# Editing an antibody Fv against a UPF0033 domain-containing protein

The target is a UPF0033 domain-containing protein: MTEKLDITGKVCPFCVLSVDQKLKTMQTGDTLTVLCDHGSAATGSIPEYAEMKGWKSSVKLIEHGLWEIIITKS

The starting Fv, numbered sequentially along each chain: VH: EVQLVQSGAEVKKPGSSVKVSCKASGGTFRDLAISWVRQAPGQGLEWMGGIDAEFGMANYAQKFQGRVTITADESTSTAYMELSSLRSEDTAVYYCARLVIVGDSIGIWGQGTLVTVSS VL: NFMLTQPHSVSESPGKTVTISCTRSSGSIGDSVYYWYQQRPGSAPTTVIYRSTRRPSGVPDRFSGSIDSSSNSASLTISGLKTEDEADYYCQSNDDSTDERVFGGGTKLTVL

Structure prediction before any mutation:
């Protein structure tokens, strides 16, 4: 199952909190695609959150100031 | 589309407080991050602080820390900014605004609220 | 934290091109994203550029935004100037270290 979350406009710490709340509603094996325009969250806090959970993530810069983070809940 | 409608102009004495409201219509209030920005006559825009409606938590510019309180009431889709210990230099137009993009929504500004501080 | 410095005023003739700069005082221009707002007299600001280079729906394509690392600045460029472009223009960014939104001082554009 793949779900999407748009957190553009959020700042620290709300980027990670929104991701956490969304992933709590999802099942193991599900994938979340996160759209984020906050650089330190997209390249730091959100990937670190996934690493702490033992889940895989990838980060892609779509354009200047806009990132896509894919997290697989494992 | 989201619209932001603010409360009317106010005239205040030094030392008092003012509370400006910002009612959101259209869209889902809990998805909004509302900023408050002021503009003194003939001057530029100055960010005062904001609130994340999803979490009900505010952050403030250091200059206003201790004098400004920003809150939100989800039941009425209304954000509030209260500025205390008013001085003549607080005379300004106060805007609420959604300064960033969420989904397909483009940043929007309320119409502004003139607050005049005079003896 | 950092400041954003804009020229106080710029002017140019109809049909010409103007560029308004927004210089970042510390840190790299690429550390943040930049927004541009247009404010006509007596009106609330409106967004003309977001995420440094993007135009909202309804904003003419003669408005463009850019960043330049060599001058440590963001820029708003308006080509084919029209008299209706006469307004104040503000750049804005976010300071990740303080979670504050930072506005430039504003630029008055006169179209003669």
């Amino acid at each position: 199952m793949t779900e999407k979350l748009d957190i553009t406009g959020k700042v620290c710490p709300f980027c990670v909190l929104s991701v956490d709340q969304k992933l709590k509603t999802m099942q193991t094996g599900d994938t979340l695609t996160v759209l984020c325009d906050h650089g330190s969250a997209a390249t730091g806090s959100i990937p670190e959150y996934a690493e702490m959970k033992g889940w895989k993530s990838s980060v892609k810069l779509i354009e200047h100031g806009l990132w896509e983070i894919i997290i697989t809940k494992s | 589309e989201v619209q932001l409608v603010q409360s009317g102009a106010e005239v205040k004495k030094p030392g008092s407080s003012v509370k400006v409201s910002c009612k959101a219509s259209g869209g889902t209030f809990r998805d909004l991050a509302i900023s408050w920005v002021r503009q003194a006559p003939g001057q530029g825009l100055e960010w005062m602080g904001g609130i994340d409606a999803e979490f009900g938590m505010a952050n403030y510019a250091q200059k206003f820390q201790g004098r400004v309180t920003i809150t939100a009431d989800e039941s009425t889709s209304t954000a509030y900014m209260e500025l205390s210990s008013l001085r003549s230099e607080d005379t300004a137009v106060y805007y609420c605004a959604r300064l960033v993009i969420v989904g397909d929504s483009i940043g929007i500004w309320g119409q502004g609220t003139l607050v005049t501080v005079s003896s | 934290n950092f400041m954003l410095t804009q020229p106080h005023s710029v002017s140019e003739s109809p049909g010409k091109t103007v560029t308004i700069s927004c210089t970042r005082s510390s840190g790299s221009i690429g550390d943040s994203v930049y927004y541009w707002y247009q404010q006509r007299p007596g009106s609330a600001p409106t967004t003309v550029i977001y995420r440094s280079t993007r135009r909202p729906s309804g904003v003419p394509d003669r408005f463009s935004g850019s960043i330049d690392s060599s001058s440590n600045s963001a820029s708003l460029t308006i080509s084919g100037l029209k008299t209706e472009d006469e307004a104040d223009y503000y750049c804005q960014s976010n300071d990740d270290s303080t979670d504050e939104r930072v506005f430039g001082g504003g630029t008055k554009l006169t179209v003669l």

All structures and outcomes here are computed rather than measured, so real binding may differ.

## 1. VL R51W

What is VL R51W likely to do to binding? Likely diminish it. This CDR-L2 arginine forms a salt bridge with target E63 and rests against L66. Tryptophan cannot supply that charge, but the variant has no reliable modelled pose, so the cause is uncertain.

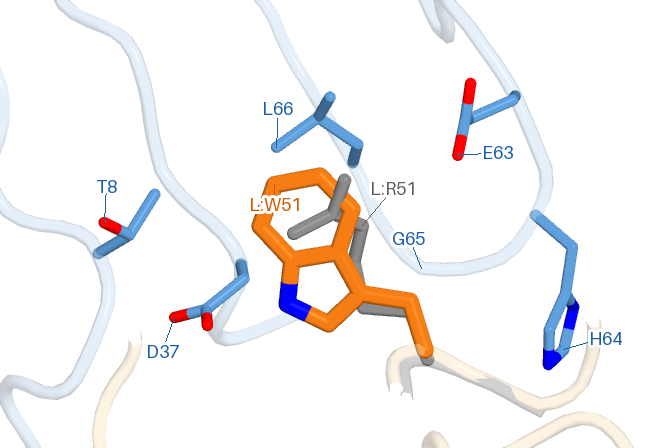
VL R51W overlaid on the earlier pose near target E63 and L66, with the old side chain gray, the new one orange and target residues blue. In every panel, a dashed line is a polar contact in that particular model; the text counts only contacts that most of the models share.

## 2. VL R51Y

Where does VL R51Y land relative to the incumbent, still the starting design? Below it in the predictions. Again the complex cannot be placed with confidence. Two aromatic replacements faring worse suggests that this spot prefers a flexible, positive side chain, and arginine stays.

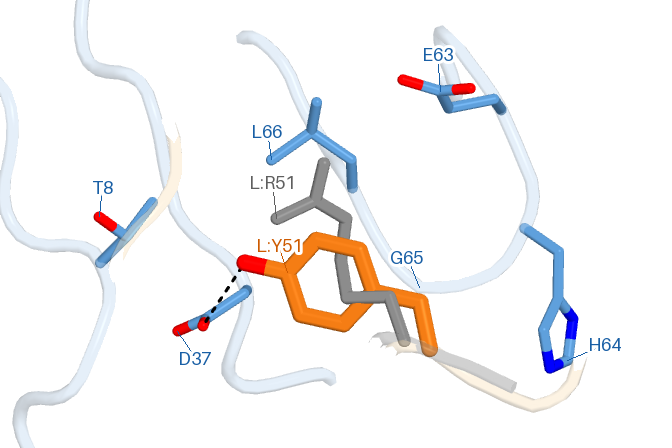
VL R51Y near target E63, H64, G65 and L66.

## 3. VL D31L

Does VL D31L improve binding, or is it a liability? It improves predicted binding and is carried forward. The CDR-L1 aspartate has no stable partner, whereas leucine lies against target W67. CDR-L3 also gains contacts with target S40 and C12, while VH G103 loses a backbone hydrogen bond to target D6. An uncharged residue may simply be easier to accommodate beside the tryptophan ring.

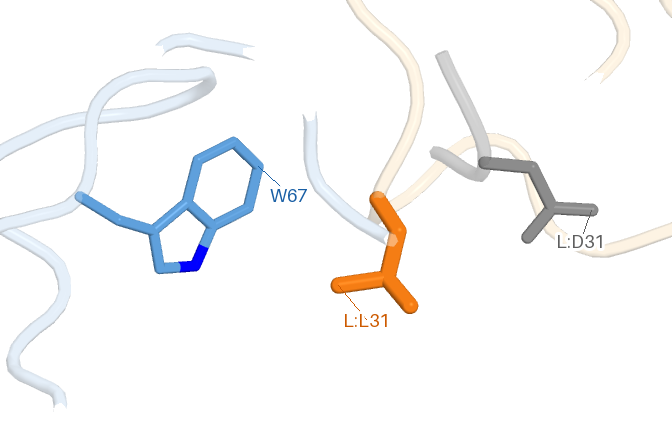
VL D31L beside target W67.

## 4. VL Y35K

How is VL Y35K likely to affect binding? It probably weakens it, so tyrosine stays. This CDR-L1 residue only grazes target D37. Lysine might seem a natural partner for that acid, yet no dependable pose emerges. The ring may support the loop, though the contacts do not settle this.

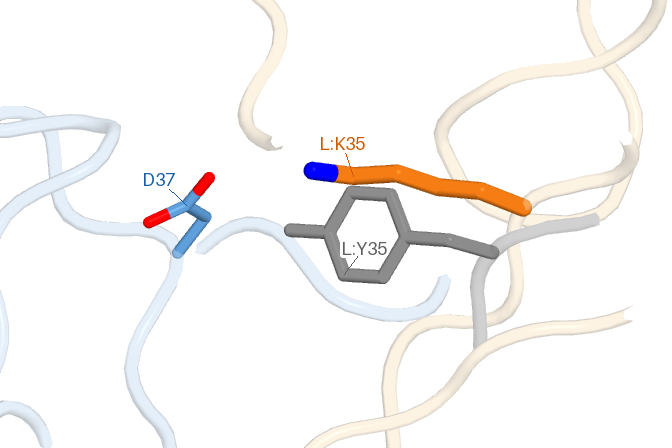
VL Y35K beside target D37.

## 5. VL G30D

Where does VL G30D rank against the incumbent? On par in the predictions, and it is not kept. Glycine in CDR-L1 brushes target H64, and aspartate adds only a glancing touch on W67. New contacts elsewhere with target H64 and V11 may offset losses at VL R51, including its salt bridge, which evidently is not indispensable.

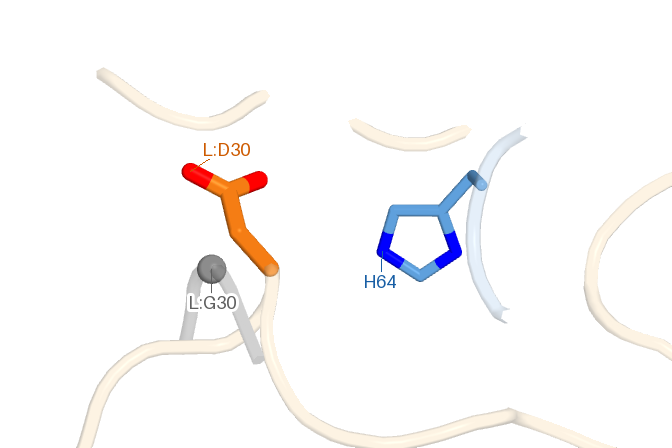
VL G30D beside target H64.

## 6. VH V102K/VL N94L

Does VH V102K/VL N94L help binding or hurt it? It is predicted to help greatly, and both edits join the incumbent. In CDR-H3, valine has no lasting contact, while lysine leans on target D6 and hydrogen-bonds to its backbone. In CDR-L3, asparagine hardly reaches target V11, while leucine nestles against V11 and H38, plausibly a better nonpolar fit. Nearby, VL D96 gains hydrogen bonds to the backbone of target G39 and S40. This variant alone cannot divide the credit.

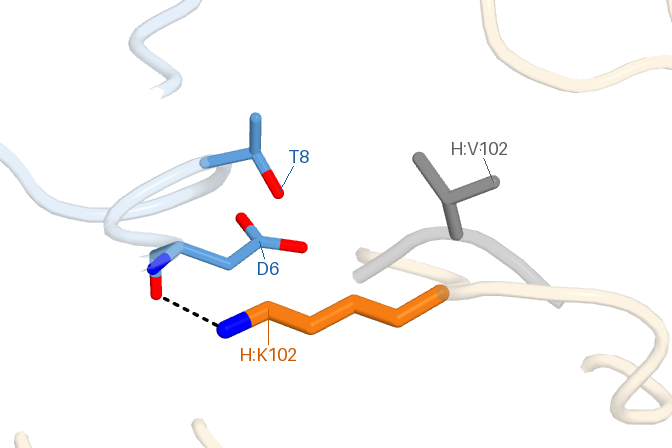
VH V102K near target D6 and T8.

## 7. VL R101S

What should VL R101S do to binding? Likely reduce it, so the edit is dropped. The CDR-L3 arginine donates a hydrogen bond to the backbone of target G9. Serine, presumably too short to span the gap, makes no consistent contact, and several interactions elsewhere rearrange.

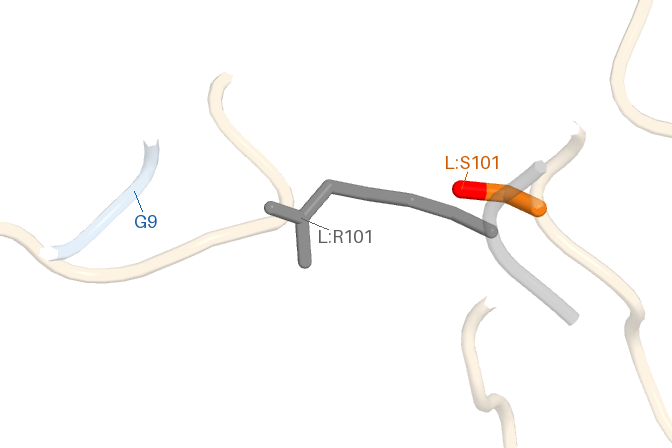
VL R101S beside target G9.

## 8. VH F55D

Where does VH F55D stand relative to the incumbent? Far below it, by prediction. This CDR-H2 phenylalanine covers F14, L17, S18 and Q21 along a target helix. Aspartate trades all of that for a salt bridge with target K10, and neighboring contacts slip too. An extra charge pair seems a poor substitute for burying a largely hydrophobic surface, so phenylalanine remains.

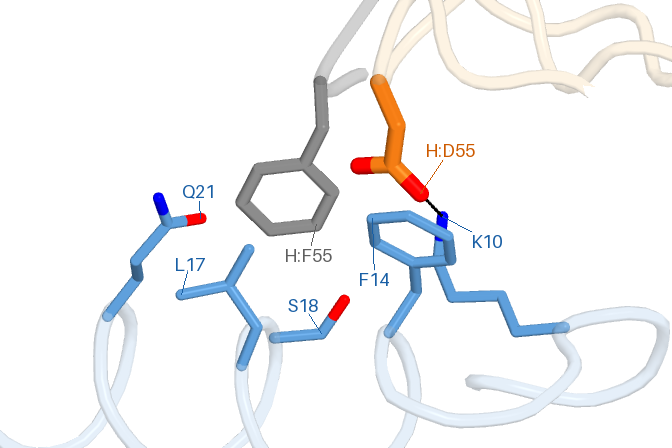
VH F55D among target K10, F14, L17, S18 and Q21.

## 9. VH E54Y

Is VH E54Y an asset or a liability? A predicted liability, and it is left behind. The CDR-H2 glutamate pairs with target K10 and hydrogen-bonds to S18. Tyrosine replaces both interactions with a hydrogen bond to target Q21. Losing the negative charge beside the lysine is the likely cost.

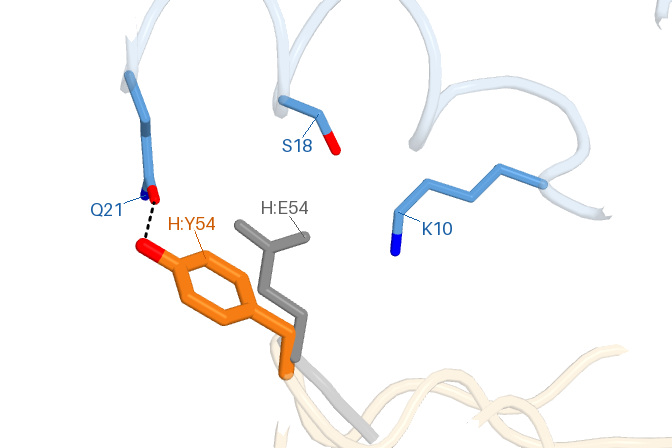
VH E54Y near target K10, S18 and Q21.

## 10. VL V33G

What is VL V33G likely to do to binding? Likely enhance it, making this the new incumbent. The CDR-L1 valine presses on target D37 and G65, while glycine only skims H64 and G65. Its neighbors engage instead: VL L31 meets target G39, and VL Y34 and S52 contact target H64. Removing bulk may let VL settle more snugly, even as VH gives up contacts with target S18 and D6.

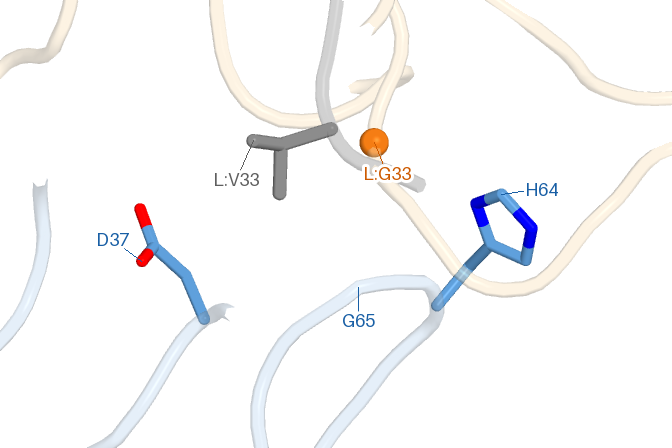
VL V33G near target D37, H64 and G65.

## 11. VH K102V

Where does the reversion VH K102V land? Level with the incumbent in the predictions, so lysine stays. Valine gives up the hydrogen bond to the target D6 backbone and the packing against T8, only brushing T8 and G9, while CDR-H2 regains target S18. This points to VL N94L as the main contributor in variant 6, although the background has since changed.

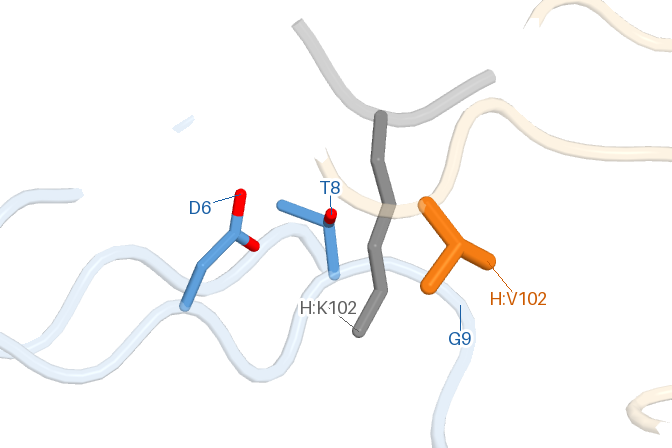
VH K102V near target D6, T8 and G9.

## 12. VL L31S

Does VL L31S strengthen binding or weaken it? Neither, as modelled, and leucine is retained. Leucine sits against target G39 and W67. Serine touches target L61 and W67, and its backbone hydrogen-bonds to that of G65. Since a small polar residue does as well, the gain in variant 3 may owe more to removing aspartate than to adding hydrophobic bulk.

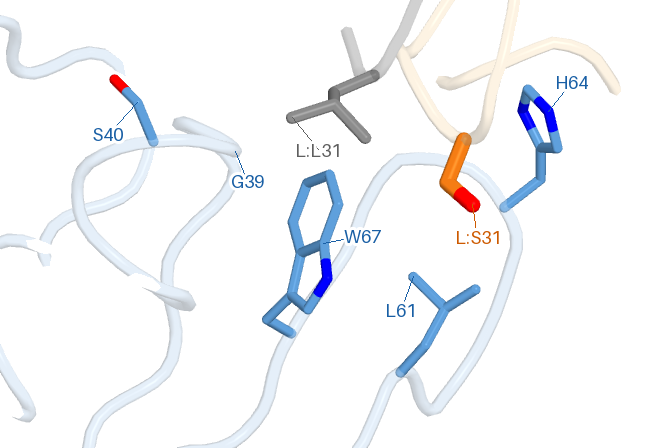
VL L31S near target G39, L61 and W67.

## 13. VH K102Y

What effect is VH K102Y likely to have on binding? Likely none, and it is not adopted. Tyrosine rests on target D6 but lacks lysine's hydrogen bond there and its contact with T8. This CDR-H3 position appears to accept quite different chemistries.

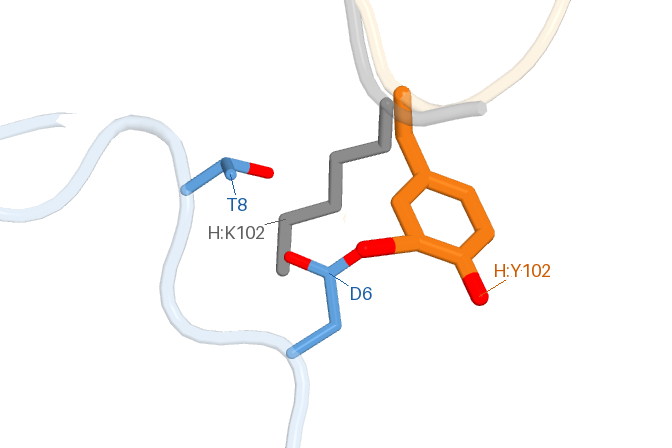
VH K102Y near target D6 and T8.

## 14. VL D96N

How does VL D96N compare with the incumbent? It is predicted to rank higher, and takes over. The CDR-L3 aspartate already touches target H38 and S40, hydrogen-bonding to the side chain and backbone of S40. Asparagine keeps these and adds hydrogen bonds to target H38 and the G39 backbone. Its amide can donate as well as accept, which probably suits this stretch better than a carboxylate. Meanwhile, VL L31 leaves target W67 and gains a backbone hydrogen bond with G39.

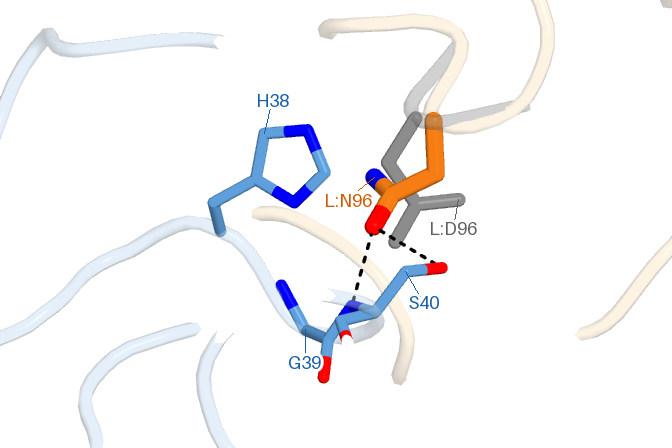
VL D96N near target H38, G39 and S40.

## 15. VL R54K/D99S

Does VL R54K/D99S improve binding, or is it a liability? It is an expected liability, and neither edit is kept. In CDR-L2, lysine preserves arginine's salt bridge with target E63. In CDR-L3, serine still touches target V11 but loses aspartate's hydrogen bonds to H38 and the C12 backbone. Those losses could explain the decline, but neither edit is tested alone.

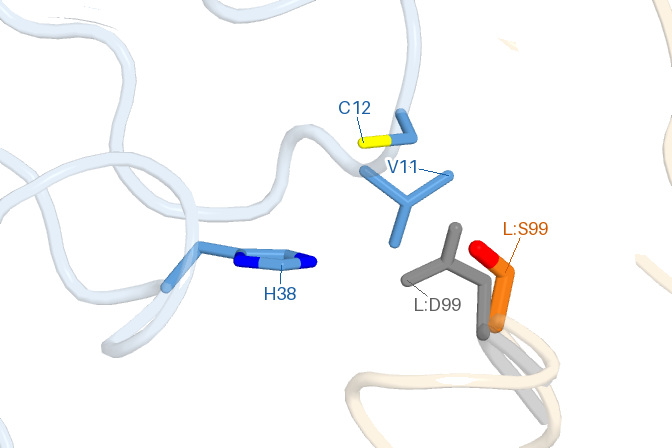
VL D99S near target V11, C12 and H38.

## 16. VH K102V

What is VH K102V likely to do now that VL N96 is in place? Likely nothing, so lysine remains. Its contact with target D6 gives way to valine's faint touch on T8, again suggesting that this side chain contributes little.

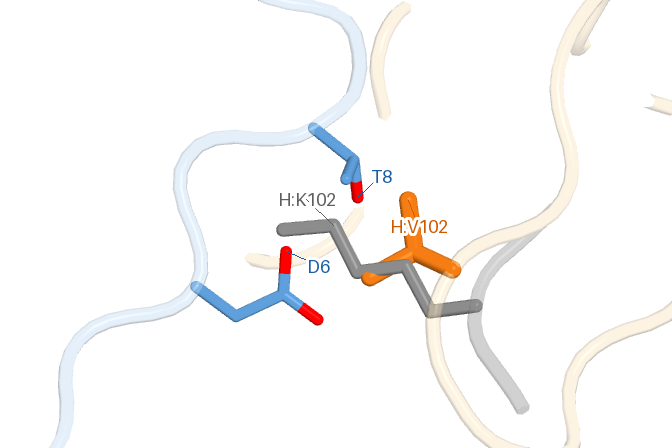
VH K102V near target D6 and T8.

## 17. VL S32G

Where does VL S32G land relative to the incumbent? Below it in the predictions, so serine stays. The CDR-L1 serine lightly touches target D37, H64, G65 and W67, whereas glycine makes a backbone hydrogen bond to H64. These contacts do not explain the drop; a floppier loop is one possibility.

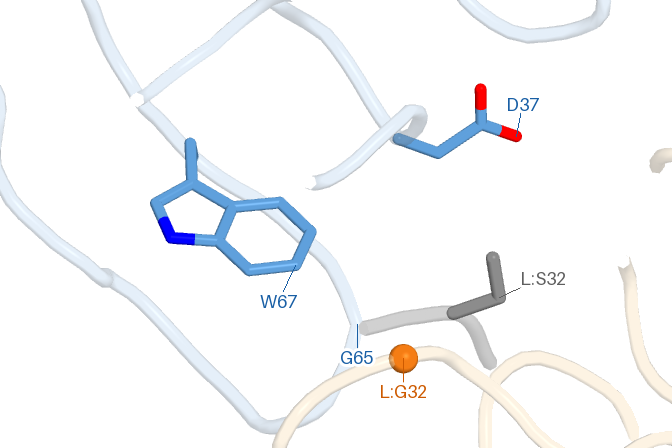
VL S32G near target D37, G65 and W67.

## What this target wants from a binder

The best design carries VH V102K and VL D31L/V33G/N94L/D96N. It ranks far above the start, with a confidently predicted interface.

Its sequence: VH: EVQLVQSGAEVKKPGSSVKVSCKASGGTFRDLAISWVRQAPGQGLEWMGGIDAEFGMANYAQKFQGRVTITADESTSTAYMELSSLRSEDTAVYYCARLVIKGDSIGIWGQGTLVTVSS VL: NFMLTQPHSVSESPGKTVTISCTRSSGSIGLSGYYWYQQRPGSAPTTVIYRSTRRPSGVPDRFSGSIDSSSNSASLTISGLKTEDEADYYCQSLDNSTDERVFGGGTKLTVL

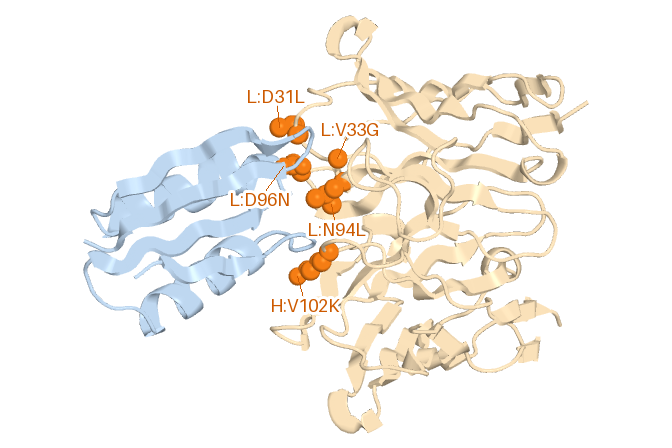
The final complex, with the target pale blue, the binder pale orange and side chains that differ from the start as orange spheres.

On VH, the predictions favor a hydrophobic ring at position 55 against the target helix from F14 to Q21, with acidic VH D52 and E54 beside target K10. VH 102 is permissive, taking lysine, valine or tyrosine.

In CDR-L3, they favor leucine at VL 94 against target V11 and H38, an amide at VL 96 along target H38 to S40, and a long arginine at VL 101. Around target E63 to W67, they favor arginine at VL 51, an uncharged residue at VL 31 and glycine at VL 33. VL R54 and D99 are safest kept, since editing them together lowers predicted binding.

The predictions argue most strongly against exchanging the VH F55 ring for an acid. They also disfavor aromatics at VL 51, tyrosine at VH 54, lysine at VL 35 and glycine at VL 32. The last two replace residues that scarcely meet the target, so light contact does not mean a position is free to change.